The target is small ubiquitin-related modifier (SUMO).

Target sequence: MADEKPKEGVKTENNDHINLKVAGQDGSVVQFKIKRHTPLSKLMKAYCERQGLSMRQIRFRFDGQPINETDTPAQLEMEDEDTIDVFQQQTGGVN

Starting minibinder sequence: SPSEEARREIERILEIFEGRLSPGKMKRLERLLNRAFEEGFPPNAIISILRIMYEHLDPENFRKALRSLERLEEEWRRRRQ

Folding the sequences together gives this model.
């Protein structure tokens, strides 16, 4: 059995895929694989479709900060197995 | 000064993680802690900090990091008084 050693997984912008976890408020975790330079909006849309949610009703955060639709994993310095948090749009916590 | 005390507590937390996170994750943790302090420890920042602590620290170091995080929160409260 070959270990799944990274094949000269030289960190290049074009060869890196990254596994990301998306954690819901209910404790659920959904995993996505995405290239490091692909906009995270692709992941966010896929999550919403799978969960039956609207992009406008939830927020995605990484390290406590909002994720913008044009952000990429590379721009946010994400690493393999990092977690994105999903929150419902708050109606009572905003002044 | 309040920012000096906050900086010391952040450094204490980072020292607990030394050797347990990649250099990139160490830098991100530092940014997360600084922003949490600036923003008053919103729940989404706390969740992120606690997740990193749970994923990378043994129970003893978790408690040490938690105590430092609590002192950081106290420093924030002092600045608001």
């Amino acid at each position: 059995m070959a270990d799944e050693k990274p094949k000269e997984g030289v960190k290049t912008e074009n060869n890196d895929h990254i596994n990301l976890k998306v954690a819901g408020q209910d404790g659920s975790v959904v995993q996505f694989k995405i290239k490091r330079h692909t906009p995270l909006s692709k992941l966010m849309k896929a999550y919403c479709e799978r969960q039956g949610l609207s992009m406008r009703q939830i927020r995605f955060r990484f390290d406590g900060q909002p994720i913008n639709e044009t952000d990429t994993p590379a721009q946010l310095e994400m690493e393999d197995e990092d977690t994105i948090d999903v929150f419902q749009q708050q109606t009572g916590g905003v002044n | 000064s309040p920012s000096e005390e906050a900086r010391r507590e952040i450094e204490r937390i980072l020292e607990i993680f030394e050797g347990r996170l990649s250099p990139g994750k160490m830098k991100r943790l530092e940014r997360l802690l600084n922003r949490a302090f600036e923003e008053g420890f919103p729940p989404n920042a706390i969740i992120s900090i606690l997740r990193i602590m749970y994923e990378h620290l043994d129970p003893e170091n978790f408690r040490k990091a938690l105590r430092s995080l609590e002192r950081l929160e106290e420093e924030w409260r002092r600045r608001r008084q």

Nothing here is measured: the structures are computed, and every effect on binding is a judgment drawn from the predicted interface.

## Variant 1: p.Arg35Ile

Binder Arg35, on helix 2, lies against target Gln65 and hydrogen-bonds to it. With p.Arg35Ile, predicted affinity decreases relative to the starting design, which remains the current lead. Isoleucine only grazes Gln65, and its shorter reach and lack of a side-chain hydrogen-bond donor probably account for the loss.

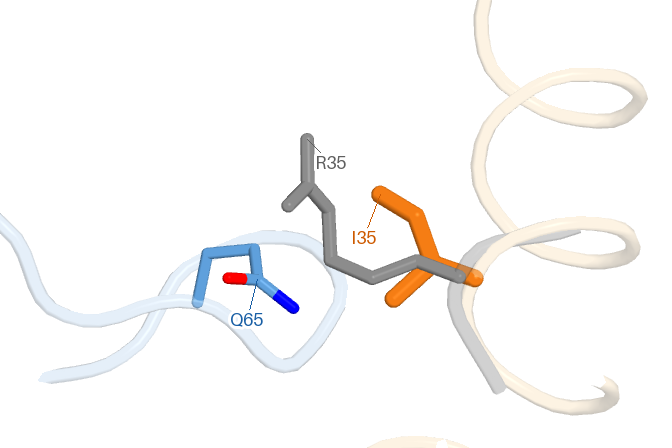
The p.Arg35Ile edit beside target Gln65, with the old side chain gray, the new one orange and the target residue blue. Dashes in these pictures mark polar contacts in a single prediction; only those that persist from model to model count as bonds in the text.

## Variant 2: p.Ser22Lys + p.Ala45Asn

These edits replace the binder's loop residue Ser22, which hydrogen-bonds to target Glu79, and Ala45 on helix 3, which skims target Gly64. The pair underperforms in silico. Neither new residue keeps a consistent target contact. Binder Arg35 and Ser48 gain hydrogen bonds to target Asp63, but binder Arg28, Arg35 and Ile47 lose their packing against target Glu77, Gln65 and Phe87, respectively. The interface seems to shift, and either edit could be responsible.

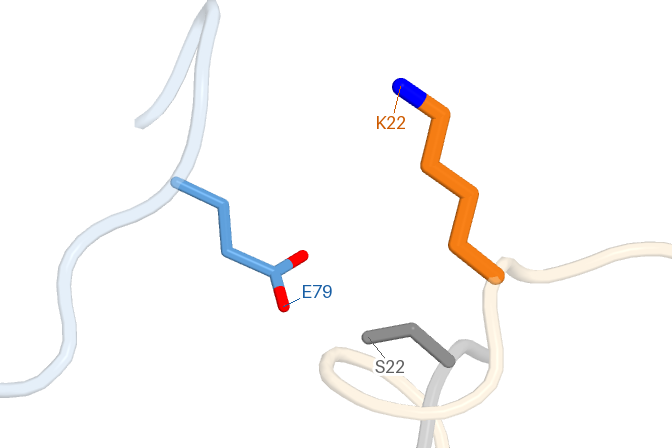
The p.Ser22Lys edit beside target Glu79.

## Variant 3: p.Lys25Asn

Binder Lys25, on helix 2, forms a salt bridge with target Asp82. Predicted affinity decreases sharply when it becomes asparagine. The binder can no longer be placed reliably, suggesting that a long, positive side chain helps anchor it to this acidic loop.

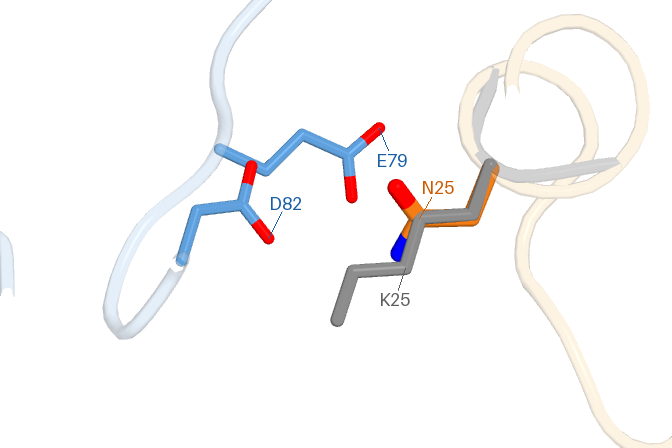
The p.Lys25Asn variant laid onto the earlier design's pose, with target Glu79 and Asp82.

## Variant 4: p.Leu32Val

This edit shortens binder Leu32, which rests against target Asp63 from helix 2. The variant underperforms the current lead in silico. Valine still meets Asp63, so the contacts offer no clear explanation, though its β-branched shape may suit the helix less well.

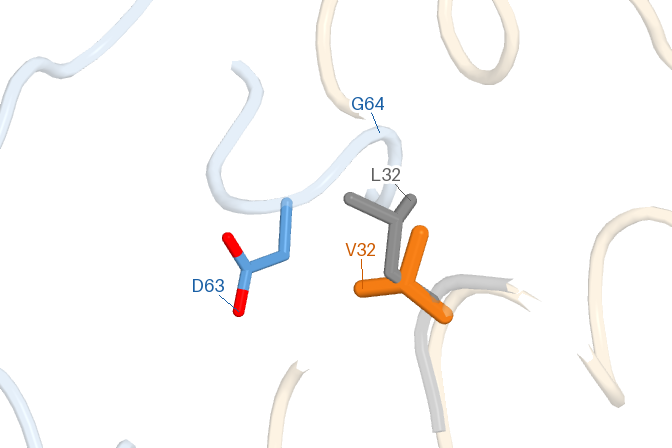
The p.Leu32Val edit with target Asp63 and Gly64.

## Variant 5: p.Ser22Thr

Threonine replaces binder Ser22, the hydrogen-bond partner of target Glu79. Predicted affinity is essentially unchanged, and serine stays. Threonine preserves the bond and adds some packing against Glu79, apparently to little effect.

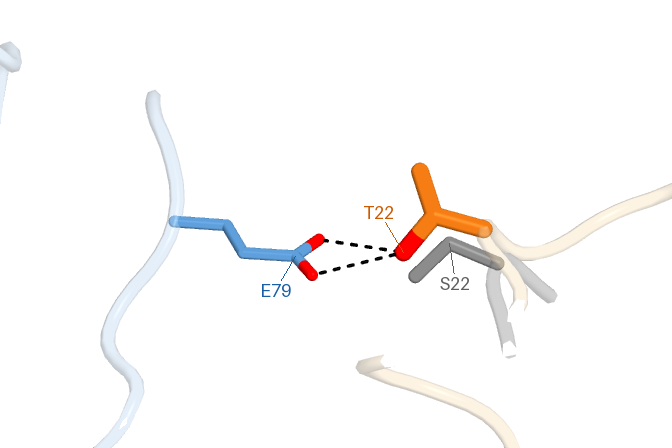
The p.Ser22Thr edit beside target Glu79.

## Variant 6: p.Lys25Arg + p.Ala45Leu

Here the binder changes at Lys25, paired with target Asp82, and at Ala45, just within reach of target Gly64. Predicted affinity decreases. Arg25 bridges to both target Glu79 and Asp82, and Leu45 settles against Gly64, but binder Arg28 loses its packing and backbone hydrogen bond with target Glu77. That loss may outweigh the gains, although the two edits cannot be judged separately.

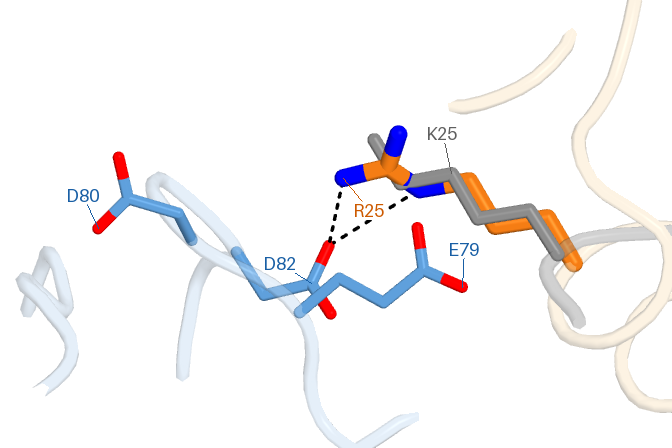
The p.Lys25Arg edit with target Glu79, Asp80 and Asp82.

## Variant 7: p.Arg51Met

From helix 3, binder Arg51 lies along target Thr83 and forms a salt bridge with target Asp85. The methionine variant underperforms badly in silico, and its position on the target becomes uncertain. Methionine offers length without charge, which points to the salt bridge as another anchor.

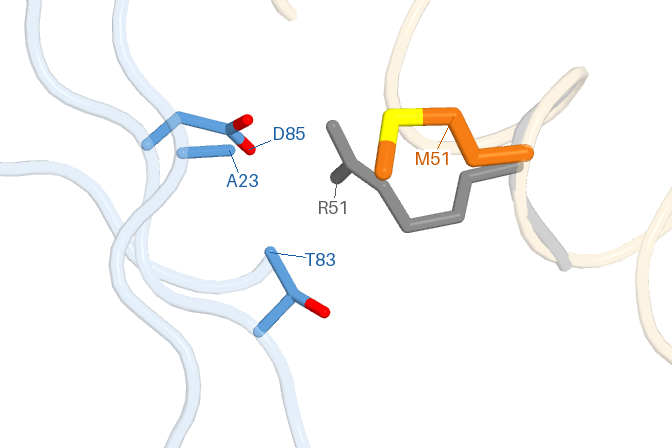
The p.Arg51Met variant laid onto the earlier design's pose, with target Ala23, Thr83 and Asp85.

## Variant 8: p.Gly24Thr + p.Ser48Ala

Binder Gly24, on helix 2, hardly reaches target Glu79, while Ser48, on helix 3, contacts target Asp63 and hydrogen-bonds to the backbone of target Gly64. With both replaced, predicted affinity increases, and this variant becomes the current lead. Thr24 rests against target Glu77, and Ala48 keeps the Asp63 contact without the hydrogen bond, while binder Leu32 loses its packing there. Added contact at position 24 or alanine's preference for helices could explain the gain, but neither edit is tested alone.

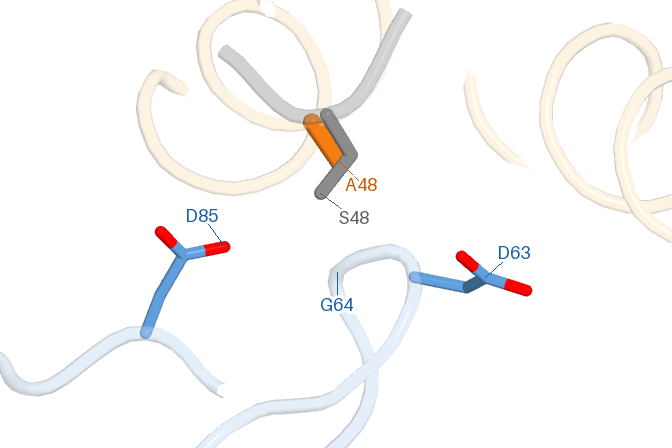
The p.Ser48Ala edit with target Asp63, Gly64 and Asp85.

## Variant 9: p.Ser22Thr

Binder Ser22 still hydrogen-bonds to target Glu79 when p.Ser22Thr is tried on the current lead. Predicted affinity again holds about level, and the edit is not kept. The bond survives alongside extra packing, so either small hydroxyl-bearing residue seems adequate.

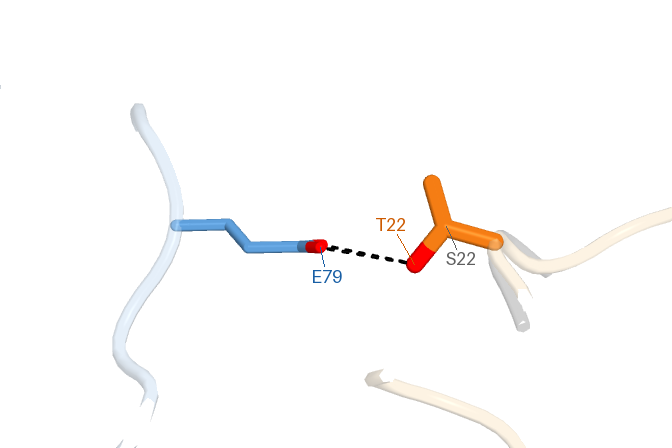
The p.Ser22Thr edit next to target Glu79.

## Variant 10: p.Leu32Met

Binder Leu32 now only brushes target Asp63. Methionine in its place outperforms it in silico and joins the current lead. Met32 restores packing against Asp63, plausibly because its flexible, unbranched chain can extend to the target loop.

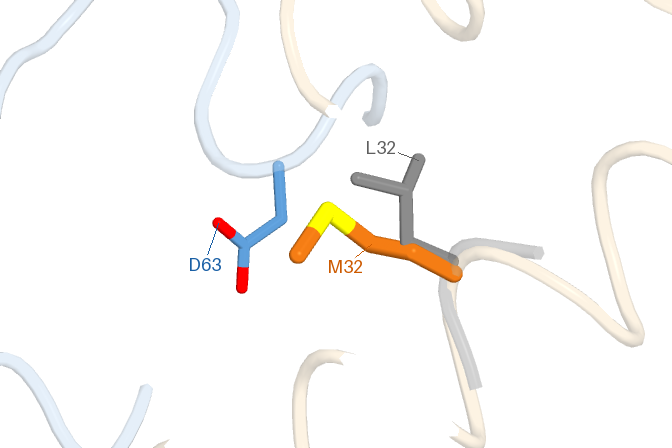
The p.Leu32Met edit beside target Asp63.

## Variant 11: p.Met32Tyr + p.Glu39Pro

Both edits fall on binder helix 2, where Met32 contacts target Asp63 and Glu39 lightly touches target Gln65. Predicted affinity decreases steeply, and no reliable binding arrangement emerges. Tyrosine may crowd the interface and proline may distort the helix, but this variant cannot separate the two.

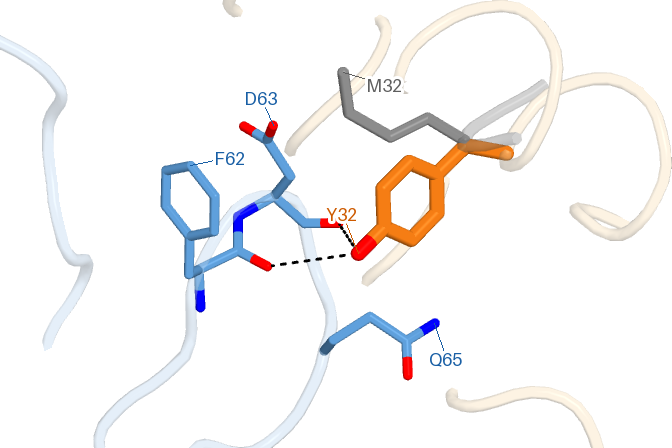
The p.Met32Tyr edit with target Phe62, Asp63 and Gln65.

## Variant 12: p.Lys25His

Histidine replaces binder Lys25, the salt-bridge partner of target Asp82. The variant underperforms in silico by a wide margin. His25 makes only glancing contact with target Glu79 and Asp82. Being shorter than lysine and mostly uncharged, it probably shares asparagine's inability to form the bridge.

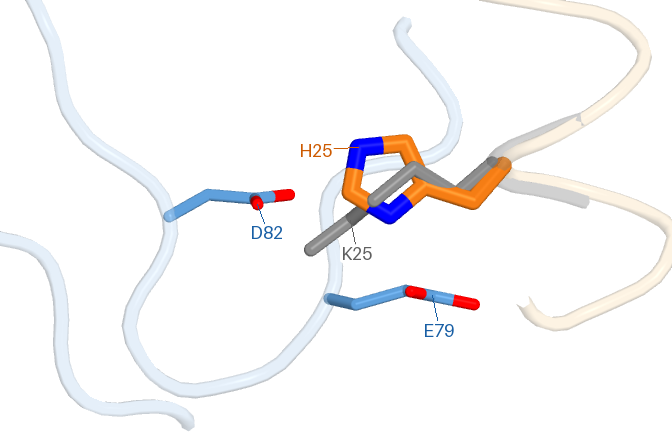
The p.Lys25His edit with target Glu79 and Asp82.

## Variant 13: p.Thr24Arg

In the current lead, binder Thr24 sits against target Glu77 and Glu79. Changing it to arginine decreases predicted affinity. Arg24 still contacts Glu77 but comes close to target Arg36, so repulsion between the positive charges likely outweighs any attraction to the nearby acids.

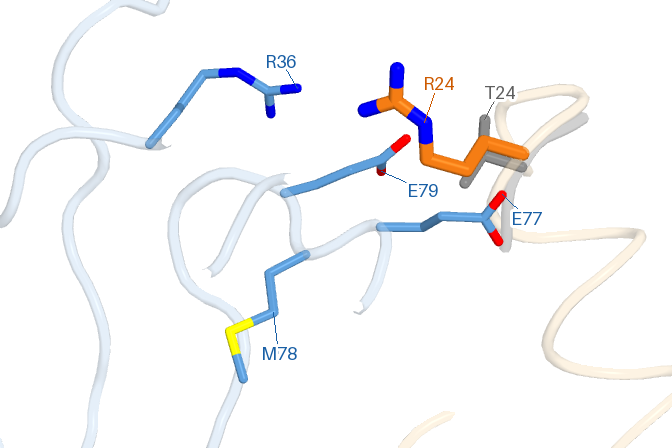
The p.Thr24Arg edit with target Arg36, Glu77, Met78 and Glu79.

## Variant 14: p.Asn44Glu

Binder Asn44, on helix 3, leans on target Arg61 and Phe87. Predicted affinity increases with glutamate, and the edit is carried into the current lead. Glu44 retains both contacts and adds packing and a salt bridge with target Arg59. The likely benefit is a charge match to a basic patch on an otherwise largely acidic site.

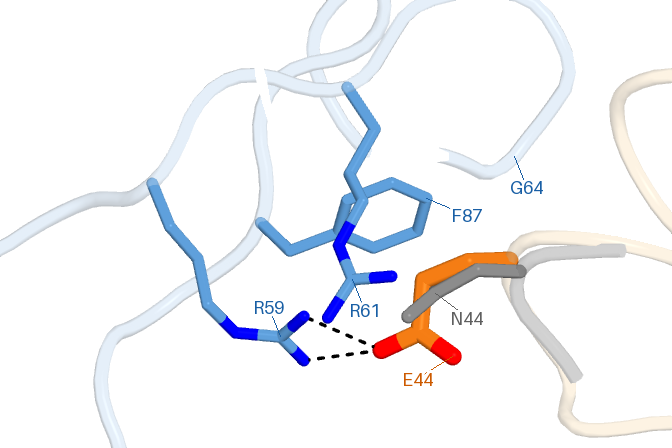
The p.Asn44Glu edit with target Arg59, Arg61, Gly64 and Phe87.

## Variant 15: p.Ile47Leu

This edit swaps binder Ile47, which meets target Phe87 from helix 3, for its isomer. The two perform about equally in silico, so isoleucine stays. Leu47 touches target Asp85 as well as Phe87, and either aliphatic shape appears sufficient beside the aromatic ring.

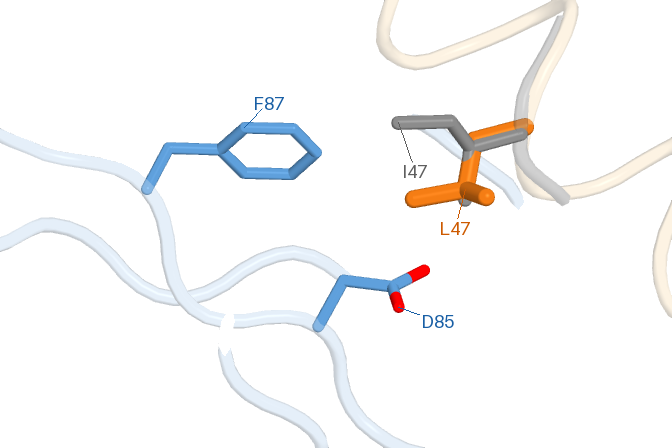
The p.Ile47Leu edit with target Asp85 and Phe87.

## Variant 16: p.Met32Asn

Asparagine takes the place of binder Met32 against target Asp63. Predicted affinity decreases. The contact persists, so it does not explain the difference, but a short polar side chain may cost more to bury and support the helix less well.

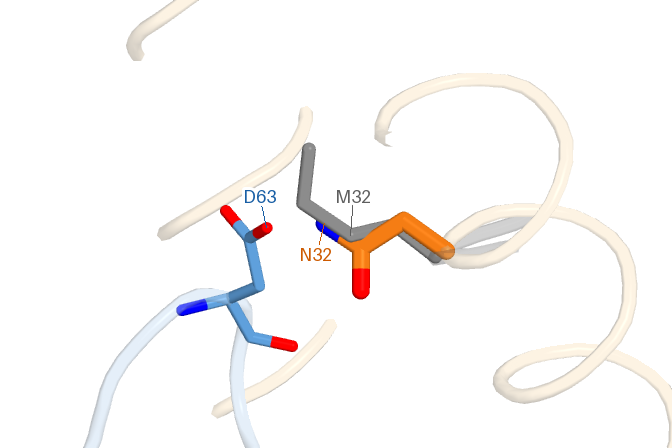
The p.Met32Asn edit beside target Asp63.

## Variant 17: p.Met32Tyr

Binder Met32, still against target Asp63, now becomes tyrosine with no accompanying edit. This variant heavily underperforms the current lead in silico. Tyr32 contacts target Asp63 and Gly64 and even hydrogen-bonds to the Gly64 backbone. Those contacts do not account for the drop; perhaps the rigid ring is too bulky for a space that suits methionine.

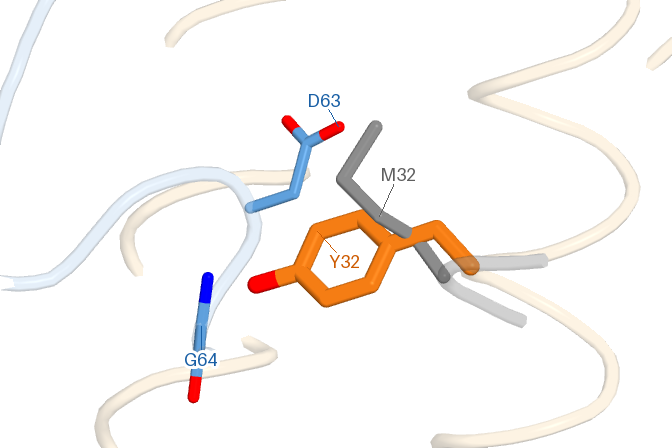
The p.Met32Tyr edit with target Asp63 and Gly64.

## Variant 18: p.Ala48Gln

Binder Ala48 sets its methyl group against target Asp63. With glutamine there, predicted affinity decreases greatly. Gln48 keeps that contact and adds a hydrogen bond to target Asp85, so the cause is not evident from its contacts. Since serine and alanine are both accommodated, helix 3 may need a small residue here to sit close to the target.

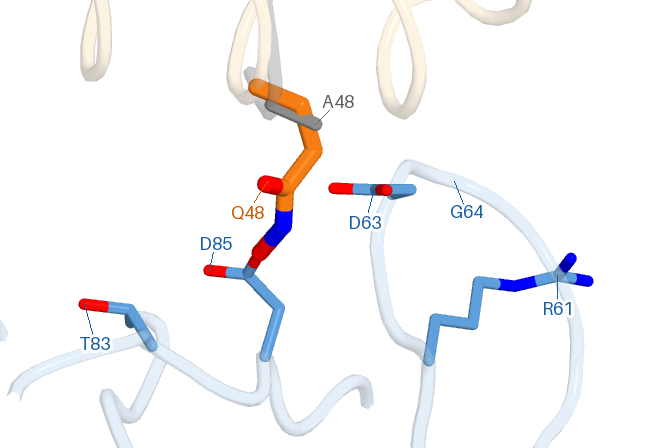
The p.Ala48Gln edit with target Arg61, Asp63, Gly64, Thr83 and Asp85.

## The resulting design

The best design is variant 14, which carries p.Gly24Thr + p.Leu32Met + p.Asn44Glu + p.Ser48Ala. It far outperforms the starting design in silico, and its interface is predicted with confidence.

Final sequence: SPSEEARREIERILEIFEGRLSPTKMKRLERMLNRAFEEGFPPEAIIAILRIMYEHLDPENFRKALRSLERLEEEWRRRRQ

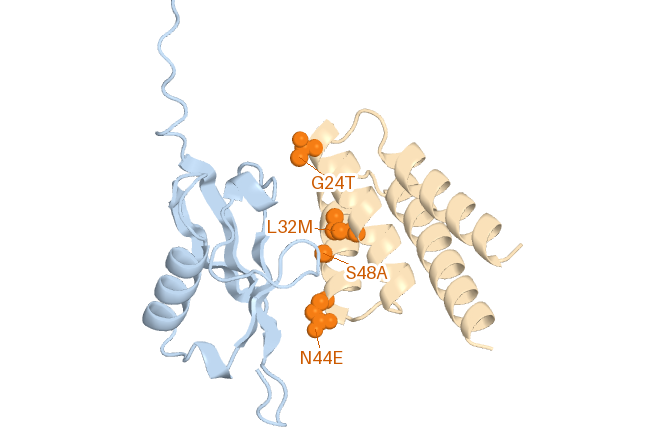
The whole final complex, with the target pale blue, the binder pale orange and the side chains that differ from the start as orange spheres.

## What this target wants from a binder

The predictions favor long, positive side chains facing the target's acids. Binder Lys25 pairs with target Glu79 and Asp82, and binder Arg51 with target Asp85; removing either charge is very costly to predicted affinity. Binder Arg28 bridges to target Asp63 and Asp82, and binder Arg31 to target Glu77, though neither is tested by an edit. The preference reverses at binder position 44, where glutamate complements target Arg59.

Around these charges, the predictions favor flexible methionine at binder position 32, a small residue at 48, isoleucine or leucine at 47 against target Phe87, and arginine over isoleucine at 35 beside target Gln65. Serine and threonine serve equally at binder position 22, while the gain from Thr24 and Ala48 is established only as a pair.

On the binder, the predictions argue against short, neutral residues at 25, arginine at 24 near target Arg36, valine, asparagine or tyrosine at 32, and glutamine at 48. An extra hydrogen bond or salt bridge does not by itself mean higher predicted affinity, since several variants gain one and still underperform in silico.